# Substitutions in a minibinder against Leptospira glyoxalase

The target is glyoxalase from Leptospira.

Target sequence: MNQTSLKTVEIKVFLPAKDFEISKRFYEEIGFTKRSEGGGVAYFCVDHCSFLLQDFYNQEMAENLMMHLLVEDVQAWHKILKNKNIEDKFQVKLTDPEEQPWKMIDFILSDPSGVLWRIGQNI

Starting binder sequence: GSSRLMTDEEVLRAIEEILRYGSPAEQYALFARMLRESNLDEEQFEIVANYAQFYHERAIREEFKAR

Structure prediction before any mutation:
Amino acid sequence: MNQTSLKTVEIKVFLPAKDFEISKRFYEEIGFTKRSEGGGVAYFCVDHCSFLLQDFYNQEMAENLMMHLLVEDVQAWHKILKNKNIEDKFQVKLTDPEEQPWKMIDFILSDPSGVLWRIGQNI
Amino acid sequence: GSSRLMTDEEVLRAIEEILRYGSPAEQYALFARMLRESNLDEEQFEIVANYAQFYHERAIREEFKAR
């Protein structure tokens, strides 16, 4: 009945949004799909990765969040983001892919609320 | 340089030294050097890599804010 296992389905983080509408457009533009929305929360997915975007903002929360997304092709992700002119369109910042001493090629992307994403590929 | 495995005590002392001095960018560079140049076991490597990633993030946040 209740002692076989503690199976899970998913874990999701809540990300803040200074401007909920701008953040929703940002995440769609960088490749996430909005699967649902209601009550000031939007559910975003790409492949098997997901998070919740909330219509709530606290600067300390936003500026201390780091999201780590492992991808199969970091160069393709970076090229797509550069081609979409994400930095100018959303007033965000994007670094170039660099080989890191921890056996990863990664780059850093900020979102419109100050949340950082490390997007990387193990090597 | 020395290719022998660092002891846990030596790793701790190096970390503490790096944490006392410098900016996030300098701390990242020093932790990154440890990863490249020191002989660390798997657990030690993961610990130092976590410090390097943390200070890399902080350095990038400072760089982004300086626009």
């Amino acid at each position: 009945m209740n002692q076989t296992s503690l199976k899970t389905v998913e874990i999701k983080v809540f990300l803040p949004a200074k401007d909920f509408e701008i953040s929703k457009r940002f995440y769609e533009e960088i490749g996430f799909t909005k699967r649902s929305e209601g009550g000031g929360v939007a559910y975003f997915c790409v492949d098997h990765c997901s998070f919740l975007l909330q219509d709530f903002y606290n600067q300390e929360m936003a500026e201390n969040l780091m999201m780590h997304l492992l991808v199969e092709d970091v160069q393709a992700w970076h090229k797509i983001l550069k081609n979409k002119n994400i930095e100018d369109k959303f007033q965000v910042k994007l670094t170039d892919p660099e080989e890191q001493p921890w056996k990863m090629i990664d780059f850093i992307l900020s979102d419109p609320s100050g949340v950082l994403w490390r997007i990387g590929q193990n090597i | 340089g020395s290719s022998r495995l660092m002891t846990d005590e030596e790793v701790l002392r190096a970390i503490e030294e790096i944490l006392r001095y410098g900016s996030p960018a300098e701390q990242y560079a020093l932790f990154a050097r440890m990863l490249r140049e020191s002989n660390l076991d798997e657990e030690q490597f993961e610990i130092v890599a976590n410090y390097a990633q943390f200070y890399h993030e902080r350095a990038i946040r400072e760089e982004f804010k300086a626009r």

All structures and outcomes here are computed predictions about the binding interface, not measurements.

## The region around target Trp102 and Arg118

Step 1. What happens to affinity when His56Thr is introduced into the binder? His56 rests against target Trp102 and Ile108 and hydrogen-bonds to target Arg118.

Result: Predicted affinity falls, so the starting design remains the running best. The variant cannot be placed reliably on the target. Threonine is probably too short to replace the ring's packing and hydrogen bond.

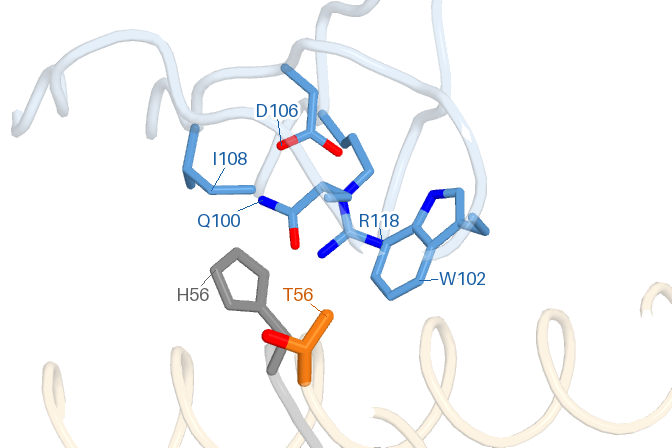
His56Thr near target Trp102, Ile108 and Arg118, with the old side chain gray, the new one orange and target residues blue. Here and below, any dashes link polar atoms that lie close in one sampled model; the text follows the consensus of the predictions, so the two can differ.

Step 2. Is Ala32Met + Gln53Met expected to increase affinity? Binder Ala32 touches target Pro101, while binder Gln53 lies against target Trp102 and shares a backbone hydrogen bond with target Arg118.

Result: No; a decrease is expected, and the pair is dropped. No trustworthy bound arrangement emerges, and this step alone cannot say which methionine is responsible.

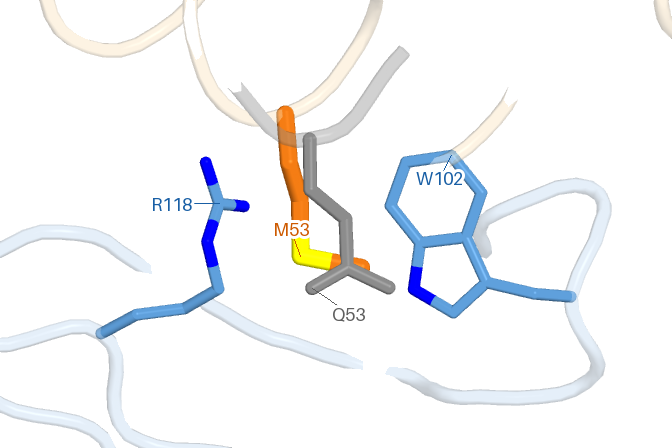
Gln53Met with target Trp102 and Arg118.

Step 3. After Gln53Met alone, replacing that same glutamine beside target Trp102 and Arg118, how well does this binder bind?

Result: About as well as before, by prediction, so it is not adopted. Methionine keeps the old contacts and adds packing against target His68 and Arg118, while binder Phe64 loses touch with target Ser110. This implicates Ala32Met in step 2, perhaps through crowding at target Pro101.

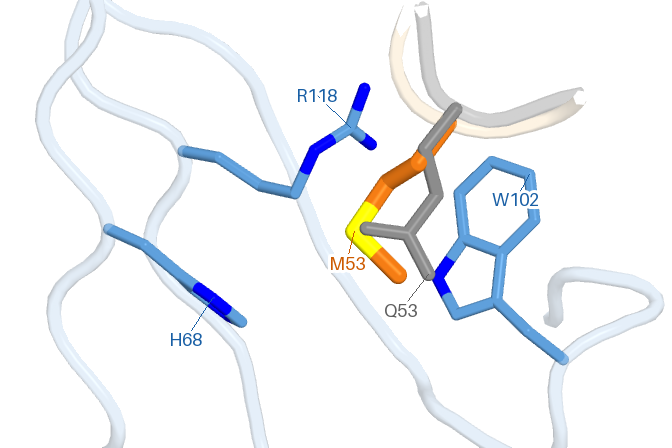
Gln53Met with target His68, Trp102 and Arg118.

## The target loops at Lys93 and Pro101

Step 4. If we make Arg67Ala, do we lose affinity? The binder's terminal Arg67 leans on target Lys93, bringing positive charges together.

Result: No, predicted affinity is kept, and the running best stands. Alanine only grazes target Lys93, so relief from repulsion may offset lost packing.

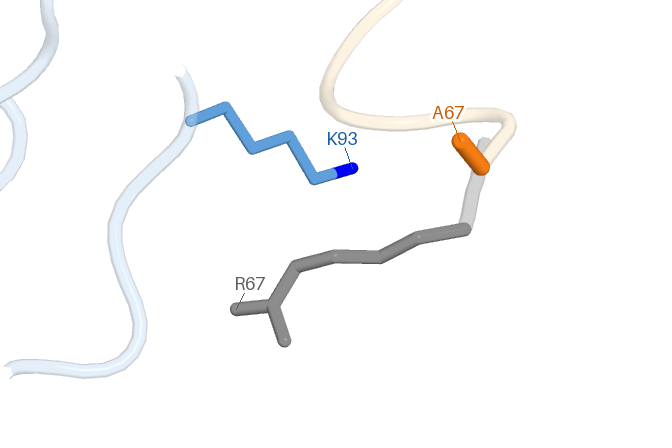
Arg67Ala with target Lys93.

Step 5. I'm curious: does Tyr28Trp leave the target bound more firmly than the running best does? Binder Tyr28 hydrogen-bonds to target Gln100 and touches target Trp102.

Result: No, about as firmly in the model, so tyrosine stays. Tryptophan meets target Pro101 and Trp102, but the hydrogen bond goes, as does binder Lys65's salt bridge to target Glu63. Added packing may balance these polar losses.

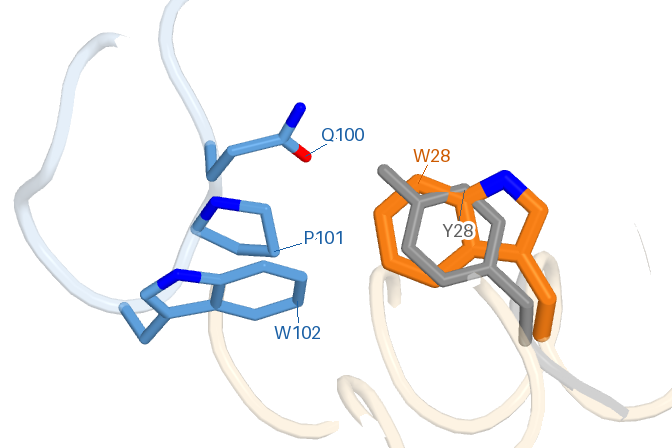
Tyr28Trp with target Gln100, Pro101 and Trp102.

Step 6. If Gln53Met + Phe64Trp went into the binder, would the complex be more or less stable? Gln53 contacts target Trp102 and Arg118. Phe64 sits among target Lys93, Thr95, Ile108, Ser110 and Leu116, with a backbone hydrogen bond to that lysine.

Result: More stable, by prediction, and this becomes the running best. Met53 behaves as in step 3, while Trp64 adds target Leu94 to its packing but loses the backbone bond. Elsewhere, binder Ala49 and Glu57 gain contacts, binder Arg67 eases off target Lys93, and binder Tyr28 loses its bond to target Gln100. Since Gln53Met alone is neutral, the gain likely comes from the larger ring covering this partly hydrophobic patch, alone or with help from methionine.

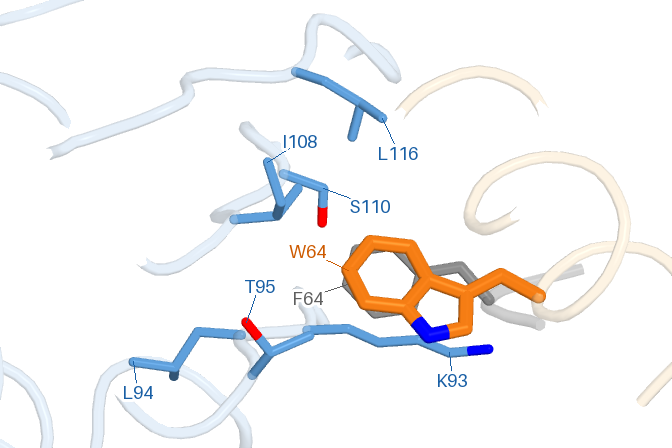
Phe64Trp with target Lys93, Leu94, Thr95, Ile108, Ser110 and Leu116.

Step 7. What happens to affinity when Tyr28Ala is introduced? Binder Tyr28 now touches only target Trp102.

Result: Predicted affinity rises, and Ala28 joins the running best. Alanine makes no lasting contact with the target, so the contacts do not explain the gain.

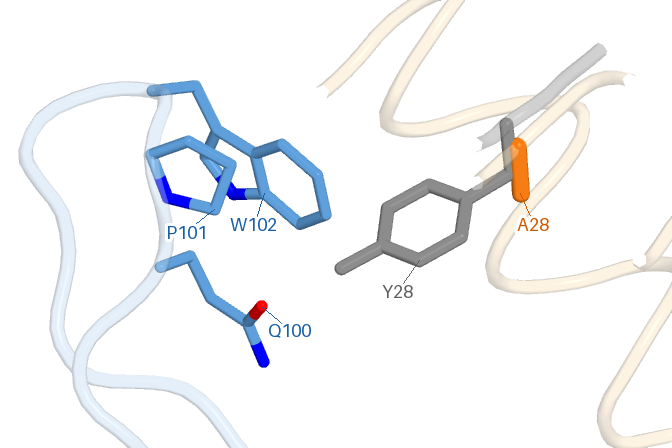
Tyr28Ala with target Gln100, Pro101 and Trp102.

Step 8. Is Ala32Glu + Arg58Tyr expected to increase affinity? Binder Ala32 sits against target Pro101, and binder Arg58 hydrogen-bonds to target Asn64.

Result: No; a decrease is expected, and neither is kept. Glu32 contacts target Pro101 and Trp102, while Tyr58 gives up the hydrogen bond and just brushes target Met66. Binder Arg67's charge also nears target Lys93 again. A carboxylate against nonpolar rings may be costly, though the substitutions cannot be separated.

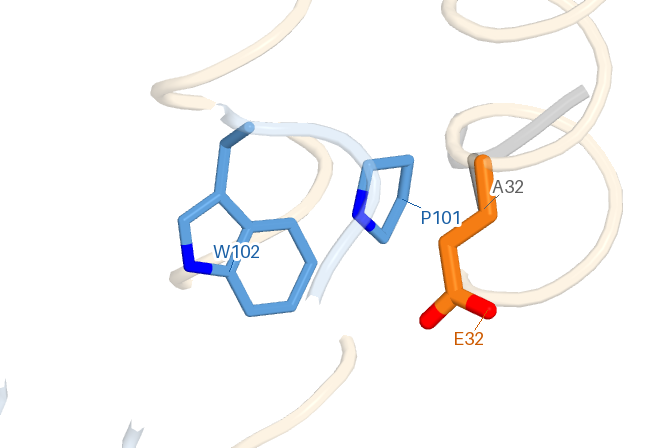
Ala32Glu with target Pro101 and Trp102.

Step 9. After Gln27Lys, how well does this binder bind? Its Gln27 has no persistent contact with the target.

Result: The prediction is about as well as before, and glutamine stays. Lysine finds no partner either, which probably explains why the added charge matters little.

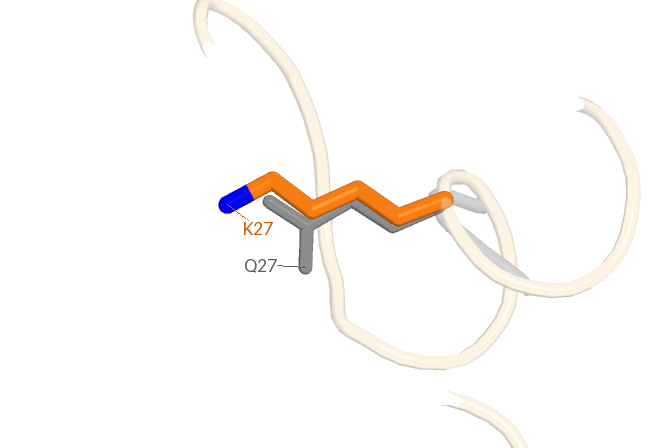
Gln27Lys, with no target residue close enough to draw.

## The binder's third helix and target Glu63, Met66 and Leu116

Step 10. If we make Phe45Trp + Glu57His, do we lose affinity? Binder Phe45 lies against target Trp102 and Lys103, and binder Glu57 against target Met66 and Leu116.

Result: Yes, predicted affinity falls sharply, and the pair is dropped. Both new residues keep the same partners, so the contacts offer no explanation. Either bulkier side chain might fit poorly.

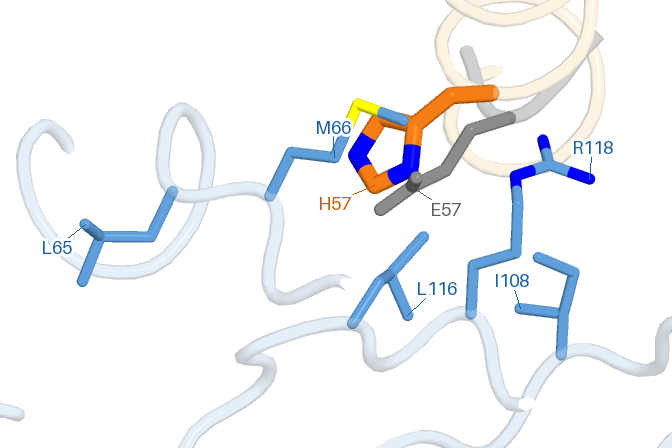
Glu57His with target Met66, Leu116 and Arg118.

Step 11. I would appreciate your insight: does Met53Ile + Lys65Glu leave the target bound more firmly? Binder Met53 contacts target Trp102 and Arg118, and binder Lys65 forms a salt bridge with target Glu63.

Result: No, less firmly in the model, so the running best stands. Ile53 retains methionine's contacts, but Glu65 puts a negative charge beside target Glu63, and binder Phe54 loses contact with target Met66. Repulsion is a plausible cause, although isoleucine may contribute.

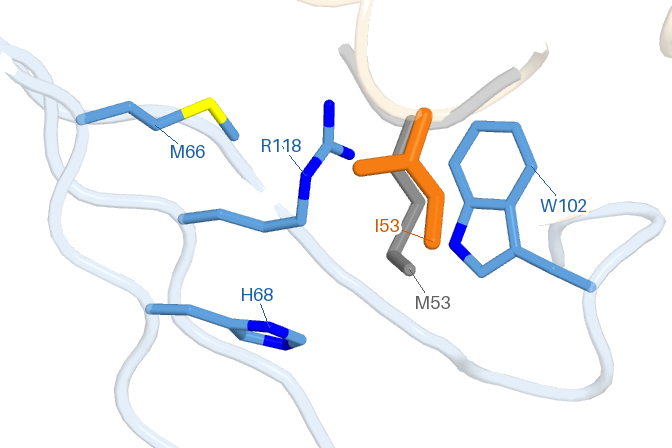
Met53Ile with target Met66, His68, Trp102 and Arg118.

Step 12. If Phe54Ile + Arg58Lys went into the binder, would the complex be more or less stable? Phe54 touches target Met66, and Arg58 hydrogen-bonds to target Asn64.

Result: About equally stable, as computed, and neither is adopted. Both new side chains rest on target Met66, and binder Arg67's charge approaches target Lys93. The lost hydrogen bond seems dispensable, or is offset by packing.

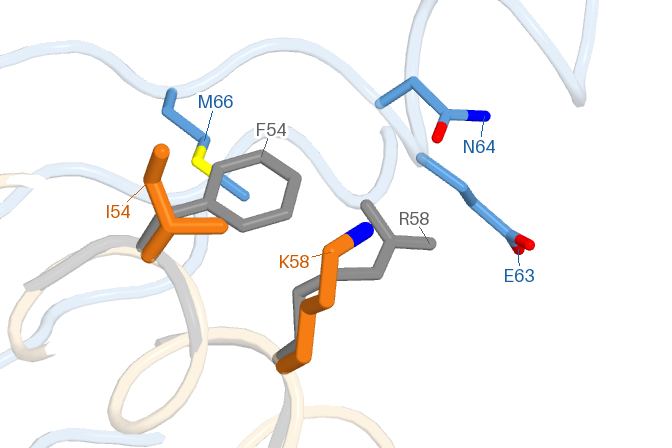
Phe54Ile + Arg58Lys with target Glu63, Asn64 and Met66.

Step 13. What happens to affinity with His56Leu + Arg61Trp? Binder His56 touches target Trp102 and hydrogen-bonds to target Arg118. Binder Arg61 bonds to the backbone of target Glu63 and Gly114 and lies along target Glu63 and Leu116.

Result: Predicted affinity falls steeply, and both are discarded. The model finds no dependable placement for the binder. Leucine's side chain cannot hydrogen-bond and tryptophan cannot match arginine's spread of donors, so lost polar anchoring is a likely reason.

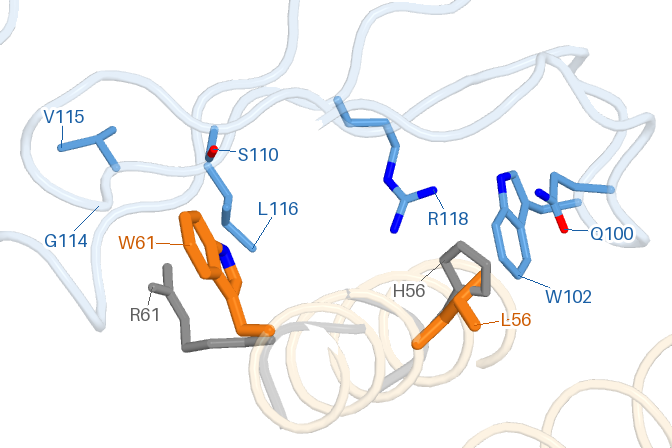
His56Leu + Arg61Trp laid onto the earlier design's pose, with target Trp102, Gly114, Leu116 and Arg118.

Step 14. Is Phe45Glu + Glu57Tyr expected to increase affinity? Binder Phe45 meets target Trp102 and Lys103, and binder Glu57 meets target Met66 and Leu116.

Result: No; a large decrease is expected, and the pair is dropped. Tyr57 contacts target Met66, Trp102, Ile108 and Arg118 and hydrogen-bonds to target Asp106 and Arg118. However, Glu45 has no lasting contact, binder Leu35 loses target Trp102, and binder Met53 loses target Arg118. Removing the phenyl ring, or wedging in tyrosine, may disrupt more than the new bonds repay.

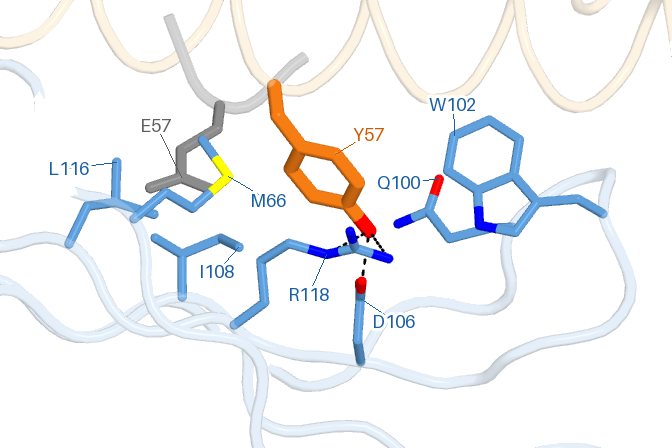
Glu57Tyr with target Met66, Trp102, Asp106, Ile108 and Arg118.

Step 15. After Phe54Trp + Lys65Arg, how well does this binder bind? Its Phe54 touches target Met66, and its Lys65 pairs with target Glu63.

Result: Binding is predicted to be about as good as before, so the running best is unchanged. Tryptophan preserves the packing and arginine the salt bridge, suggesting that chemical class matters more here than exact shape.

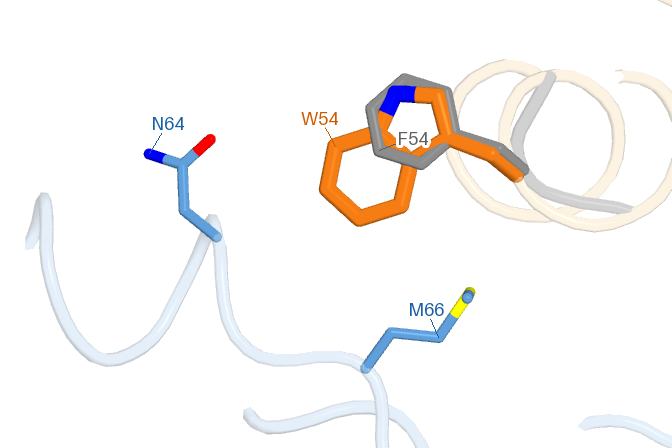
Phe54Trp with target Asn64 and Met66.

Step 16. If we make Glu57Gly + Arg67Gln, do we lose affinity? Binder Glu57 lies against target Met66 and Leu116, while binder Arg67 only skims target Lys93.

Result: No, we gain predicted affinity, and both enter the running best. Gly57 lightly touches target Met66, Leu116 and Arg118, and Gln67 hydrogen-bonds to target Lys93. Removing a charge from nonpolar surroundings may help, as may giving the lysine a neutral partner, but neither effect is isolated.

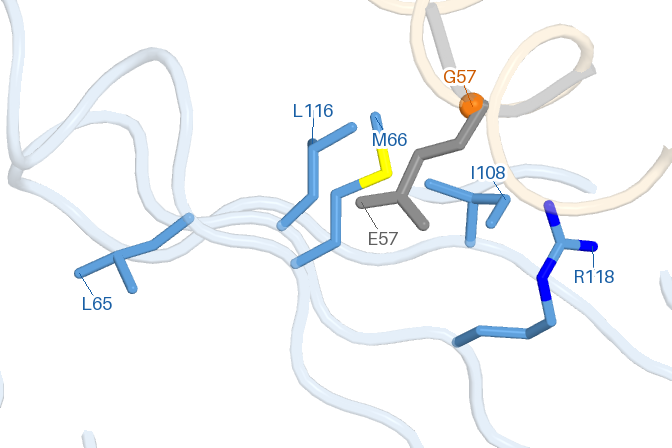
Glu57Gly with target Met66, Leu116 and Arg118.

## The whole interface

The best design carries Tyr28Ala + Gln53Met + Glu57Gly + Phe64Trp + Arg67Gln and is predicted to bind far better than the start, with a confidently modelled interface.

Final binder sequence: GSSRLMTDEEVLRAIEEILRYGSPAEQAALFARMLRESNLDEEQFEIVANYAMFYHGRAIREEWKAQ

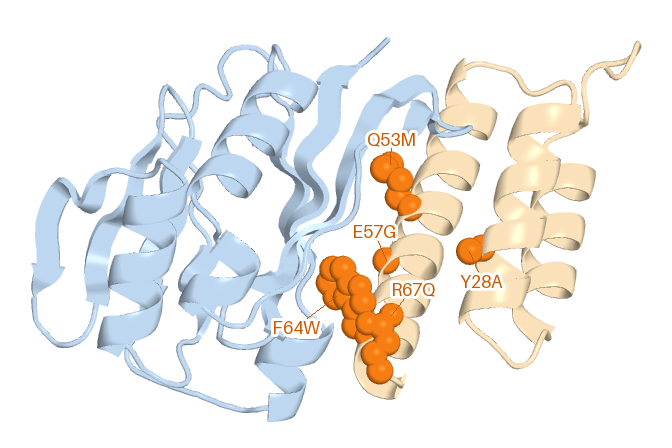
The final complex, with the target pale blue, the binder pale orange and side chains that differ from the start as orange spheres.

What does this target want from a binder? The predictions favor nonpolar packing around target Pro101 and Trp102, supplied by binder Ala32, Leu35, Phe45, Ala52 and Met53, although glutamine does about as well at 53. They also favor a large aromatic at binder position 64, which joins binder Ile60 over target Thr95 and Ile108.

The favored polar partners are binder His56 for target Arg118, binder Arg61 for the target backbone, and a positive residue at binder position 65 for target Glu63. Alanine is preferred at binder position 28, and Gly57 with Gln67 is favored as a pair. Binder position 54 accepts several hydrophobic side chains against target Met66.

The predictions argue against removing the hydrogen bonds of binder His56 and Arg61, enlarging Ala32, making position 65 acidic, or replacing Phe45 while putting a ring at 57. Apart from His56Thr, these warnings rest on paired substitutions, so the blame on any single position is an inference.